Fitting a minibinder to an AAA family ATPase

A proline on a helix of the target, its ring offering a small nonpolar surface, lies amid the site examined here. The target is an AAA family ATPase from Bacillota, possibly a single domain of it, and the binder is an 83-residue minibinder. All structures and outcomes here are computed predictions, and none comes from an assay.

Target sequence: MKRLILLGGPMGVGKTTAARCLNRLLPRSVMLDGDWCWMMDPFVVNEETKEMVLENITALLRNFLRCSQLDHVILSWVMDRPEIVQALLERLDRESFRLTHLSLVCSPQELRRRLEKDVAAGLREEEVIPRSLARLPLYAGAGGRLLPVDGLTPEETARQIARWVEEEG

Starting binder sequence: GSSKENIEFLLEWLKKEQDNADDKIFVIFLEIFIFELGVNGGNEEYYKEFKKLLEKYKKAKDEDKKKLRKKLIEKMDEIVKSQ

Predicted complex (target, then binder):
Amino acid sequence: MKRLILLGGPMGVGKTTAARCLNRLLPRSVMLDGDWCWMMDPFVVNEETKEMVLENITALLRNFLRCSQLDHVILSWVMDRPEIVQALLERLDRESFRLTHLSLVCSPQELRRRLEKDVAAGLREEEVIPRSLARLPLYAGAGGRLLPVDGLTPEETARQIARWVEEEG
Amino acid sequence: GSSKENIEFLLEWLKKEQDNADDKIFVIFLEIFIFELGVNGGNEEYYKEFKKLLEKYKKAKDEDKKKLRKKLIEKMDEIVKSQ
Repeated sequence: MKRLILLGGPMGVGKTTAARCLNRLLPRSVMLDGDWCWMMDPFVVNEETKEMVLENITALLRNFLRCSQLDHVILSWVMDRPEIVQALLERLDRESFRLTHLSLVCSPQELRRRLEKDVAAGLREEEVIPRSLARLPLYAGAGGRLLPVDGLTPEETARQIARWVEEEG
Repeated sequence: GSSKENIEFLLEWLKKEQDNADDKIFVIFLEIFIFELGVNGGNEEYYKEFKKLLEKYKKAKDEDKKKLRKKLIEKMDEIVKSQ
């Protein structure tokens, strides 16, 4: 039975780096960063582009889930509302996989520190900091498990996720 | 939602999860609650008292944590009602 791993978390929490580590740990695995589907210029967010991105993400997930060479499919994306996860799952064949859904969370102080480091390194715009902090409360209601990452490296985070996957069978 | 909606949501969630939540998760969401209150320009003395109780919780022995969770949630409820 294939496994779909939905890895959520606020911008700056380290979910993509953790997903890359997890991709190396899990056998026969593939990773998709949902933000890749937003790499358009100009950047336009409306009902049409939201639907397009959702369709493109789920089209890729369907193709991965149908591939006989893959057992683990990892989506790294900001999934801070349960409606987003529901919309993804409604577009997939739920009988074809087991679901692992989790979100990485950390304190506001730790998230700010991580984001400030990214901004200083030129990896993110300063304006991202207040936007990401504002979305932290939403993860209480996003569904799935919550993994606290204060004090964890991406490798340690990925090992904990792999343990959860193993425990679920 | 608004900051007011967020603090009400966090209180409701923490009440629901207080018996089951991992210690680190409980602390993280209390810290998010404090952050949301600070965004609204709340009463500093009230937050100071709550922060002291949170620091006591972080240092407490496991046998005392359930009682302290209840006290923290009661204080949150008071703070939310005062907003």

That proline is the target's Pro137, touched at the start by the binder's Asn6 and Leu10 on helix 1 and Ile32 and Glu36 on helix 2. Below, residues numbered under 40 are the binder's, and those over 80 are the target's. Each variant is built from and compared with the working design, the best so far.

1. Problem: What does p.Asn6Trp + p.Phe9Thr + p.Ile25Tyr + p.Phe29Met do to the starting design? Solution: It is predicted to diminish binding sharply. Originally, Asn6 meets the target's Pro137, Phe9 meets Ala140, and Ile25 and Phe29 share Leu146. The variant has no reliable modelled placement, so its contacts are unknown and no single edit can be blamed.

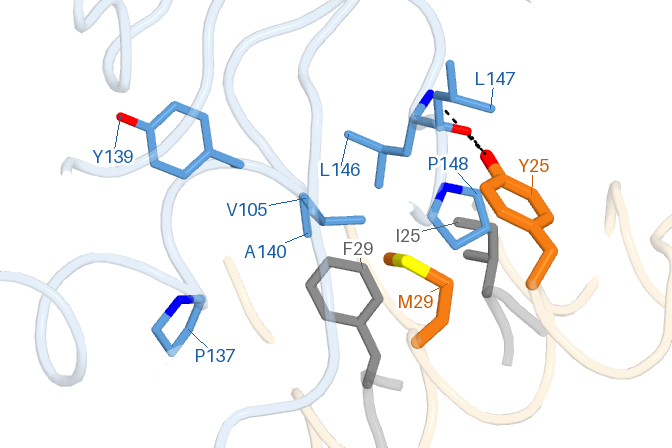
Close-up of p.Phe29Met + p.Ile25Tyr with target Val105, Ala140, Leu146 and Pro148, showing old side chains in gray, new ones in orange and target residues in blue. The close-ups each come from a single predicted structure, whose polar contacts are dashed; a bond that most other predictions lack is treated as absent in the text.

2. Problem: How does p.Glu31Gln, on helix 2, fare? Solution: It is predicted to be tolerated, with little change. Both side chains only graze the target's Ser107 and Pro108. Glutamine keeps the length and polarity of glutamate, so the negative charge appears dispensable. The edit is not kept.

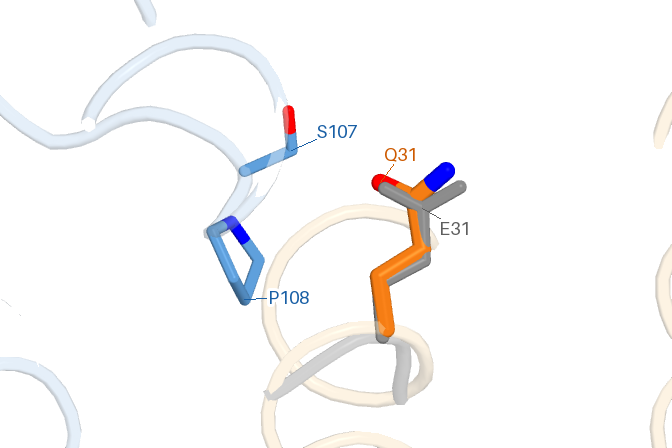
The edit p.Glu31Gln beside target Ser107 and Pro108.

3. Problem: What comes of adding a hydroxyl with p.Phe35Tyr? Solution: Predicted binding stays about level. Either ring rests against the target's Pro108 and Leu133, and the hydroxyl finds no evident partner. The working design keeps phenylalanine.

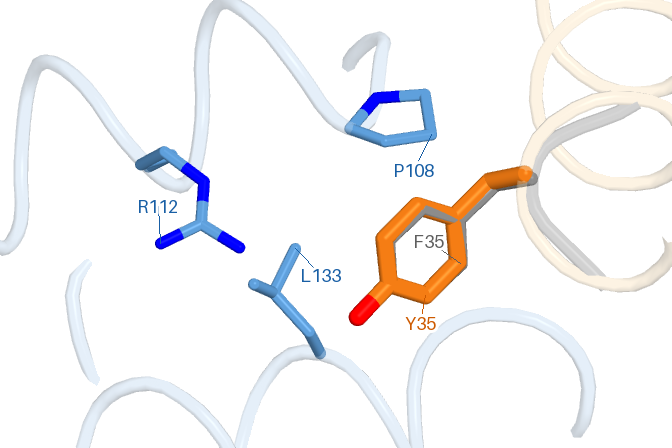
The edit p.Phe35Tyr with target Pro108, Arg112 and Leu133.

4. Problem: How does helix 2 take p.Ile25Glu + p.Ile28Tyr + p.Phe29Trp + p.Glu36Pro? Solution: The set is predicted to be severely damaging. Ile25, Ile28 and Phe29 normally cover the target's strand residues Val105, Leu146 and Pro148, and the variant cannot be placed with certainty. A charge on that nonpolar patch, larger rings and a helix-breaking proline are all plausible causes.

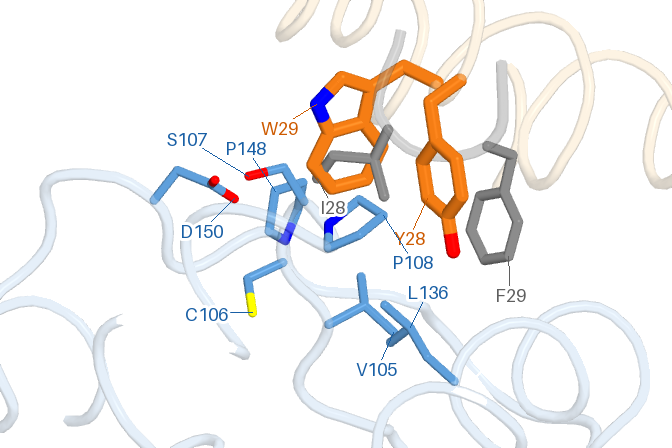
The edits p.Phe29Trp + p.Ile28Tyr with target Val105, Cys106, Leu136 and Pro148.

5. Problem: What about p.Ile28Tyr alone? Solution: This edit by itself is predicted to diminish binding greatly. Ile28 nestles against the target's Val105, Cys106 and Pro148, whereas tyrosine yields no dependable complex. The space probably suits a compact aliphatic group better than a long ring.

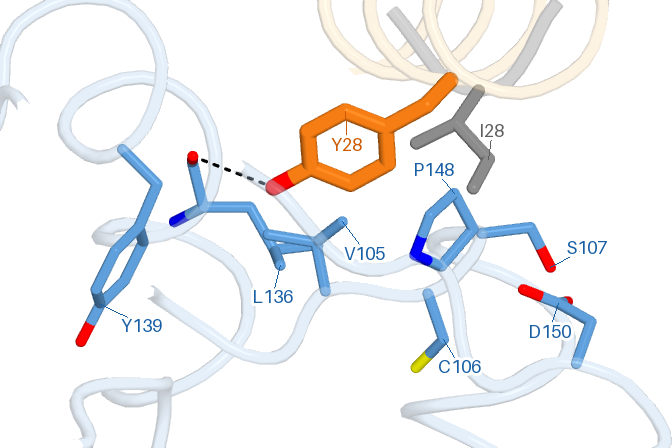
The edit p.Ile28Tyr with target Val105, Cys106 and Pro148.

6. Problem: Where does p.Ile25Leu + p.Ile28Gly + p.Glu31Asp + p.Glu36Tyr lead? Solution: It too is predicted to be very damaging. How the variant sits on the target is unresolved. Glycine removes the side chain that met the target's Val105, Cys106 and Pro148, and it tends to loosen helices, though the other edits may contribute.

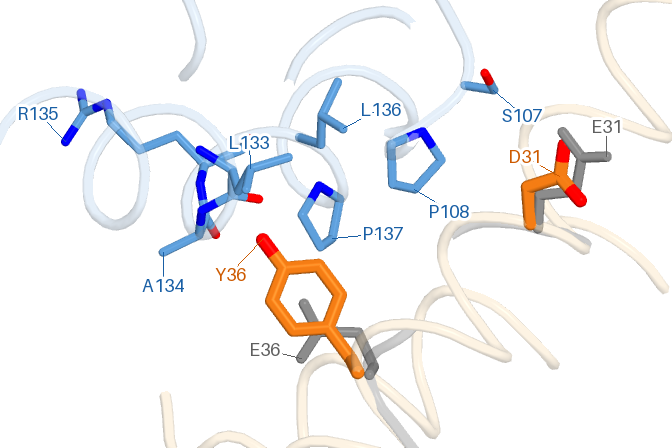
The edits p.Glu36Tyr + p.Glu31Asp, laid onto the earlier design's pose, with target Ser107, Pro108, Leu133 and Pro137.

7. Problem: What happens with the nonpolar edit p.Glu31Val? Solution: It is predicted to diminish binding steeply. Valine sits more firmly on the target's Pro108 than glutamate does, while the binder's Trp13 loses Leu146. These shifts hardly explain so large a drop. Valine branches close to the backbone and favors helices less than glutamate or glutamine, which may matter.

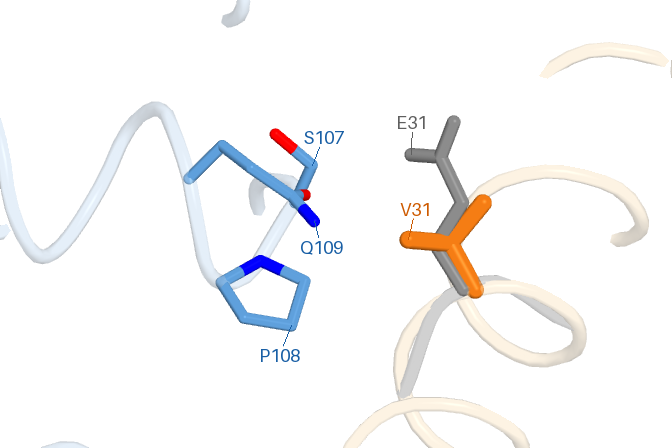
The edit p.Glu31Val with target Ser107, Pro108 and Gln109.

8. Problem: What is the effect of p.Phe9Ile, on helix 1? Solution: It is predicted to boost binding. Isoleucine keeps the contact with the target's Ala140, although the binder's Trp13 loses its hydrogen bond to that residue's backbone. The contacts do not explain the gain, but a smaller nonpolar group may settle more easily against the target helix. This variant becomes the working design.

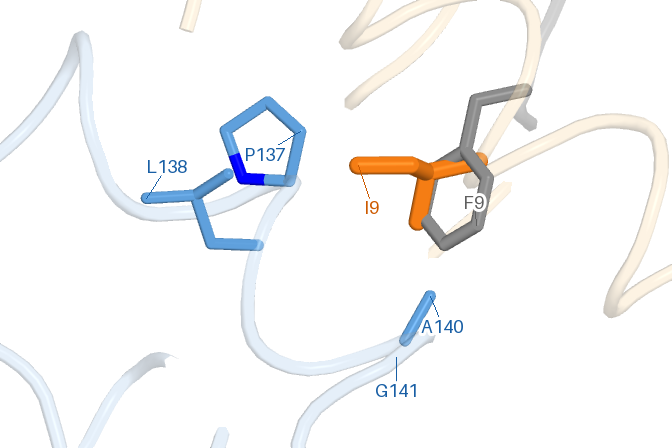
The edit p.Phe9Ile with target Pro137, Leu138, Ala140 and Gly141.

9. Problem: How does p.Phe35Tyr behave with Ile9 in place? Solution: Again it is predicted to be tolerated, without real gain. The ring still lies on the target's Pro108 and Leu133, suggesting that the hydroxyl matters little. The edit is set aside.

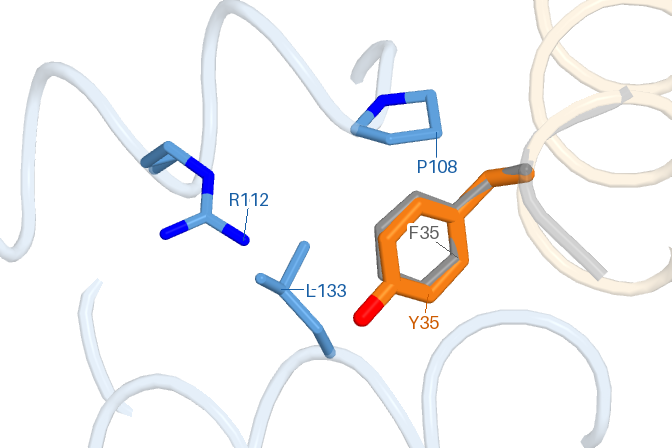
The edit p.Phe35Tyr, in the Ile9 design, with target Pro108, Arg112 and Leu133.

10. Problem: What follows from p.Asn6Leu + p.Lys24Pro + p.Ile25Met + p.Phe35Leu? Solution: Predicted binding falls a long way. In the working design, Asn6 hydrogen-bonds to the backbone of the target's Ala134, which a leucine side chain cannot do. Lys24 and Ile25 meet Pro148, and proline could disturb their helix. With no trustworthy arrangement for the variant, these remain guesses.

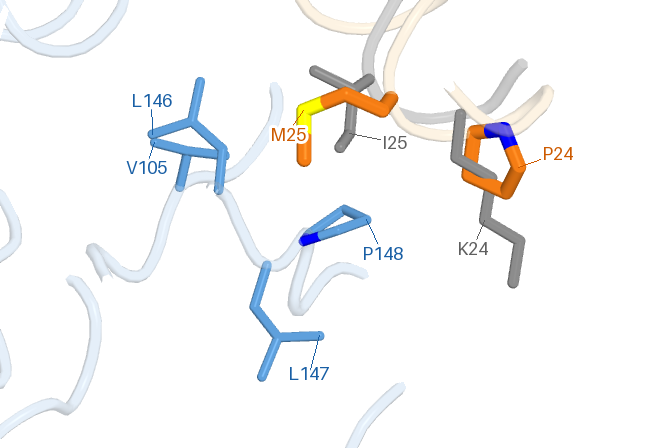
The edits p.Ile25Met + p.Lys24Pro with target Val105, Leu146 and Pro148.

11. Problem: What does a ring do in p.Ile32Phe? Solution: It is predicted to diminish binding. Ile32 spans the target's Pro108, Leu136 and Pro137, but phenylalanine misses Pro108. The binder's Ile9 also leaves Ala140 and Glu36 leaves Pro137, even as Trp13 regains its hydrogen bond. The extra bulk seems to shift the binder out of its close fit.

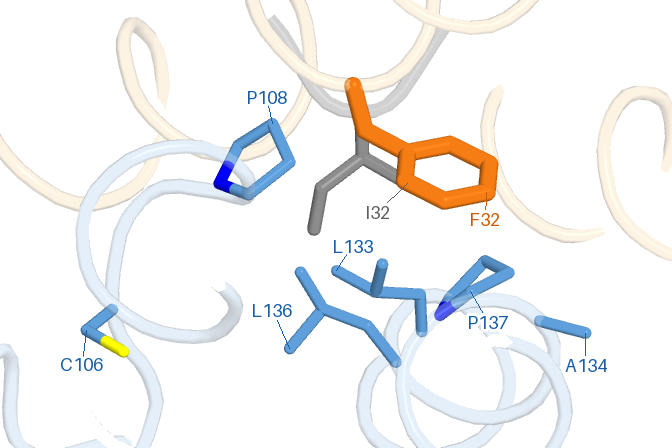
The edit p.Ile32Phe with target Pro108, Leu136 and Pro137.

12. Problem: How do the conservative edits p.Trp13Tyr + p.Ile28Val + p.Phe29Tyr + p.Ile32Val add up? Solution: Together they are predicted to be highly damaging. Tyr13 and Val32 keep their predecessors' partners, and Tyr29 adds contact with the target's Val105 and a hydrogen bond to the Leu136 backbone. Val28, however, retains Cys106 while losing Val105 and Pro148. Thinner packing may outweigh the new bond, though no edit is isolated.

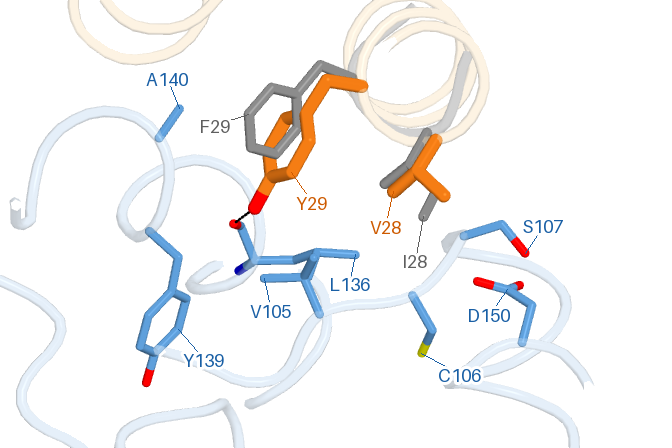
The edits p.Phe29Tyr + p.Ile28Val with target Val105, Cys106, Leu136 and Ala140.

13. Problem: What results from p.Glu5Ala + p.Phe29Met + p.Glu31Asp + p.Ile32Ala? Solution: The combination is predicted to diminish binding heavily. Met29 loses the target's Leu146, Ala32 gives up Leu136 and Pro137 and only skims Pro108, and the binder's Ile9 leaves Ala140. Position 5 stays off the target and position 31 stays marginal. Lost nonpolar coverage is a likely cause.

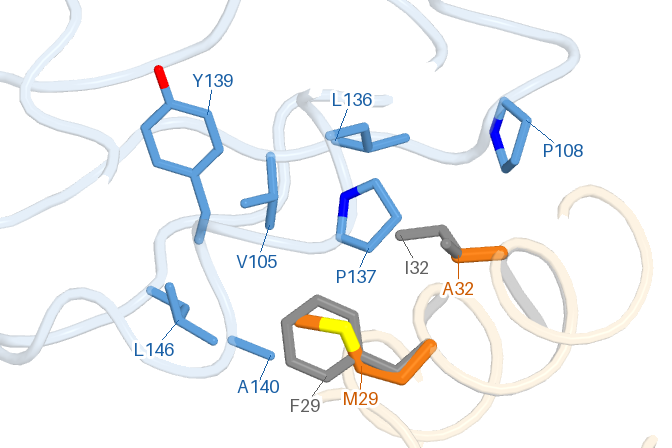
The edits p.Phe29Met + p.Ile32Ala with target Pro108, Leu136, Pro137, Ala140 and Leu146.

14. Problem: How does p.Asn6Glu + p.Trp13Tyr + p.Ala21Val + p.Phe35Tyr compare? Solution: This set is predicted to be advantageous. Position 6 trades the target's Ala134 and Pro137 for a salt bridge with Arg81 and contact with Leu138, while the binder's Ser2 takes up a hydrogen bond to the Ala134 backbone. Tyr13 and Tyr35 keep the old partners, and Val21, in a loop, makes no lasting target contact. Ile28 loses Val105, and Glu36 eases off Pro137. The charge pair is an appealing explanation, but it is not tested alone. All four edits enter the working design.

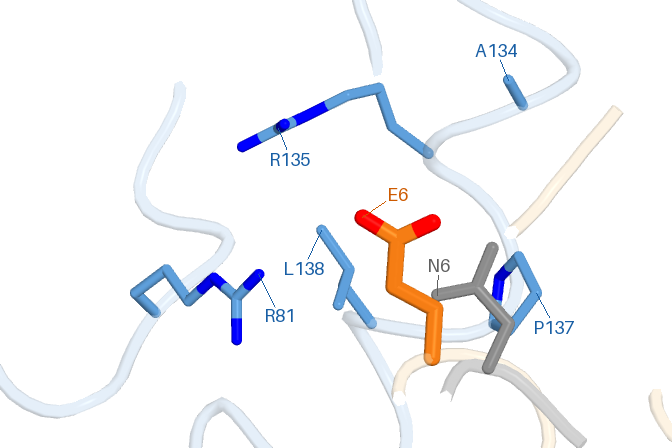
The edit p.Asn6Glu with target Arg81, Ala134, Pro137 and Leu138.

15. Problem: What does p.Ile9Trp + p.Leu10Phe + p.Ile28Lys + p.Glu36Lys bring? Solution: It is predicted to be strongly damaging, and no credible complex emerges. Larger rings replace the side chains on the target's Ala140 and Pro137, and a charge replaces Ile28 beside Cys106 and Pro148. Crowding or charge burial could be responsible.

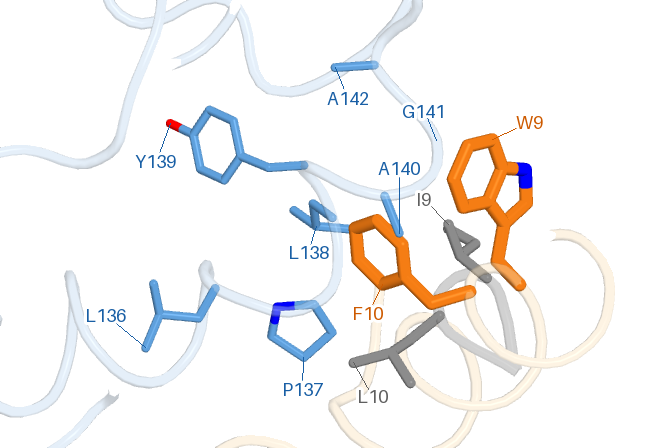
The edits p.Ile9Trp + p.Leu10Phe, laid onto the earlier design's pose, with target Pro137, Ala140 and Gly141.

16. Problem: What does trimming helix 1 with p.Leu11Ala do? Solution: It is predicted to leave binding much as it is. Neither side chain holds a contact with the target. Elsewhere, the binder's Phe29 picks up Tyr139 and Glu36 returns to Pro137, to no evident benefit. Leu11 stays.

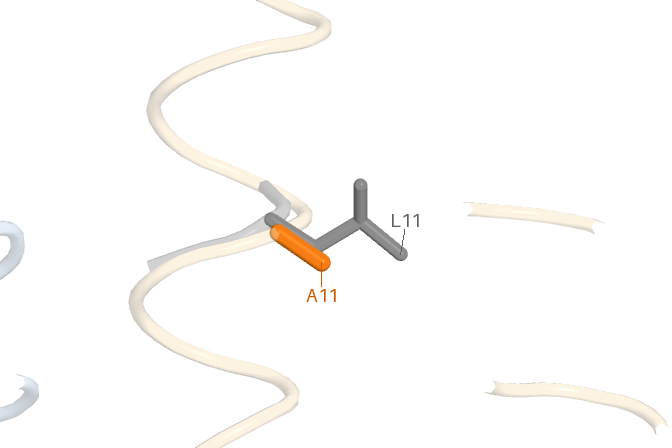
The edit p.Leu11Ala, with no target residue near enough to draw.

17. Problem: How does p.Glu6Asp + p.Ile7Met + p.Leu10Phe + p.Glu31Ser turn out? Solution: It is predicted to diminish binding. The shorter Asp6 keeps the target's Leu138 but loses the Arg81 salt bridge. Met7 settles on Pro137, Phe10 extends to Ala140 as Ile9 leaves it, and Ser31 remains peripheral. Tyr13 also gains Gly141 and Ile28 regains Val105. The added packing may fail to repay the lost charge pair, although the edits cannot be separated.

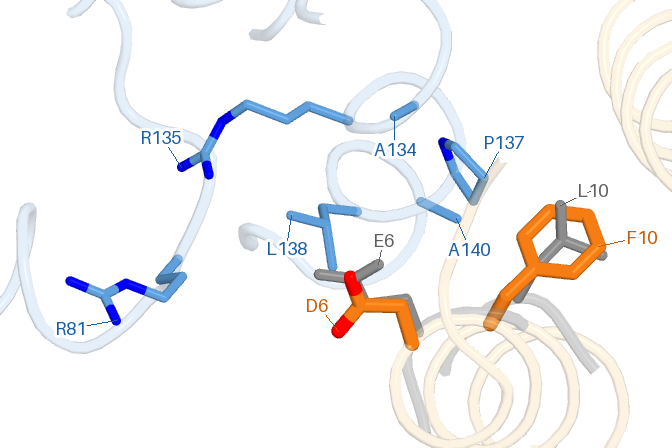
The edits p.Glu6Asp + p.Leu10Phe with target Arg81, Pro137, Leu138 and Ala140.

18. Problem: What happens when p.Lys24Gly removes a side chain from helix 2? Solution: The loss is predicted to be tolerated, with no clear change. Lysine's contact with the target's Pro148 disappears, while the binder's Ile9 gains Leu138 and Ile28 gains Val105. The lysine seems to contribute little, or these contacts compensate. The edit is not adopted.

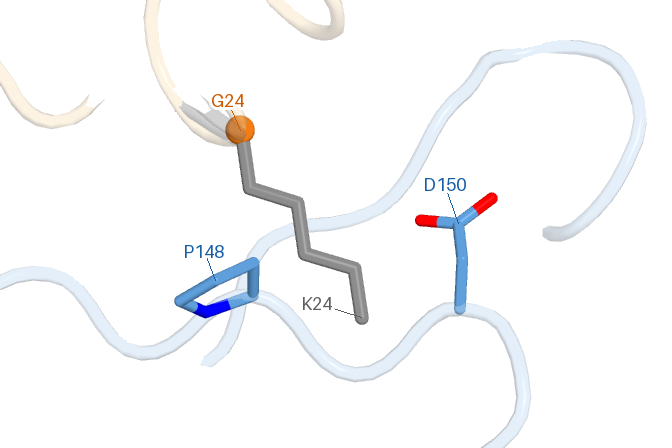
The edit p.Lys24Gly with target Pro148 and Asp150.

The best design overall is variant 14, which carries p.Asn6Glu + p.Phe9Ile + p.Trp13Tyr + p.Ala21Val + p.Phe35Tyr. It is predicted to bind better than the start, and its interface is modelled with confidence.

Final binder sequence: GSSKEEIEILLEYLKKEQDNVDDKIFVIFLEIFIYELGVNGGNEEYYKEFKKLLEKYKKAKDEDKKKLRKKLIEKMDEIVKSQ

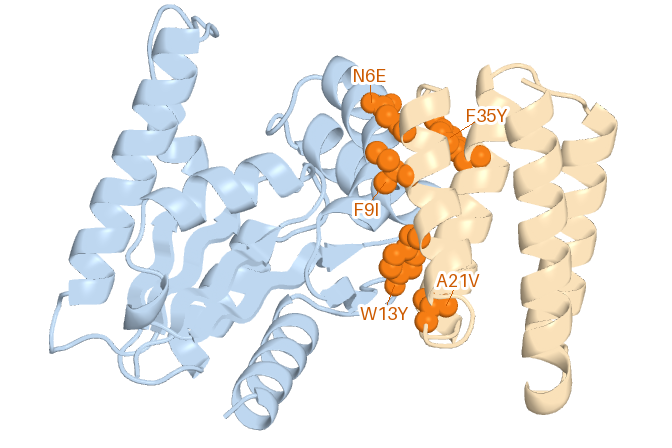
The whole final complex, with the target in pale blue, the binder in pale orange and side chains that differ from the start as orange spheres.

The predictions favor a closely fitted, mostly nonpolar binder face. On helix 2, they favor isoleucine at 28 against the target's Cys106, Ser107 and Pro148, and at 32 against Pro108, Leu136 and Pro137. Ile25 and Phe29 cover the target's Leu146 and its surroundings, though they are only changed alongside other edits. Either phenylalanine or tyrosine serves at 35, over Pro108 and Leu133.

On helix 1, the predictions prefer isoleucine to phenylalanine at 9, against the target's Ala140, with Leu10 on Pro137 and an aromatic ring at 13 on Ala140 and Leu146. They also favor a design whose Glu6 reaches Arg81 and whose Ser2 bonds to the Ala134 backbone, although neither interaction is isolated. Binder positions 11 and 24 appear forgiving.

The predictions argue against the rings tried at 28 and 32 and against valine at 31, where long polar glutamate or glutamine does well. With less certainty, they also discourage shrinking or charging the nonpolar residues of helix 2, or placing proline within it.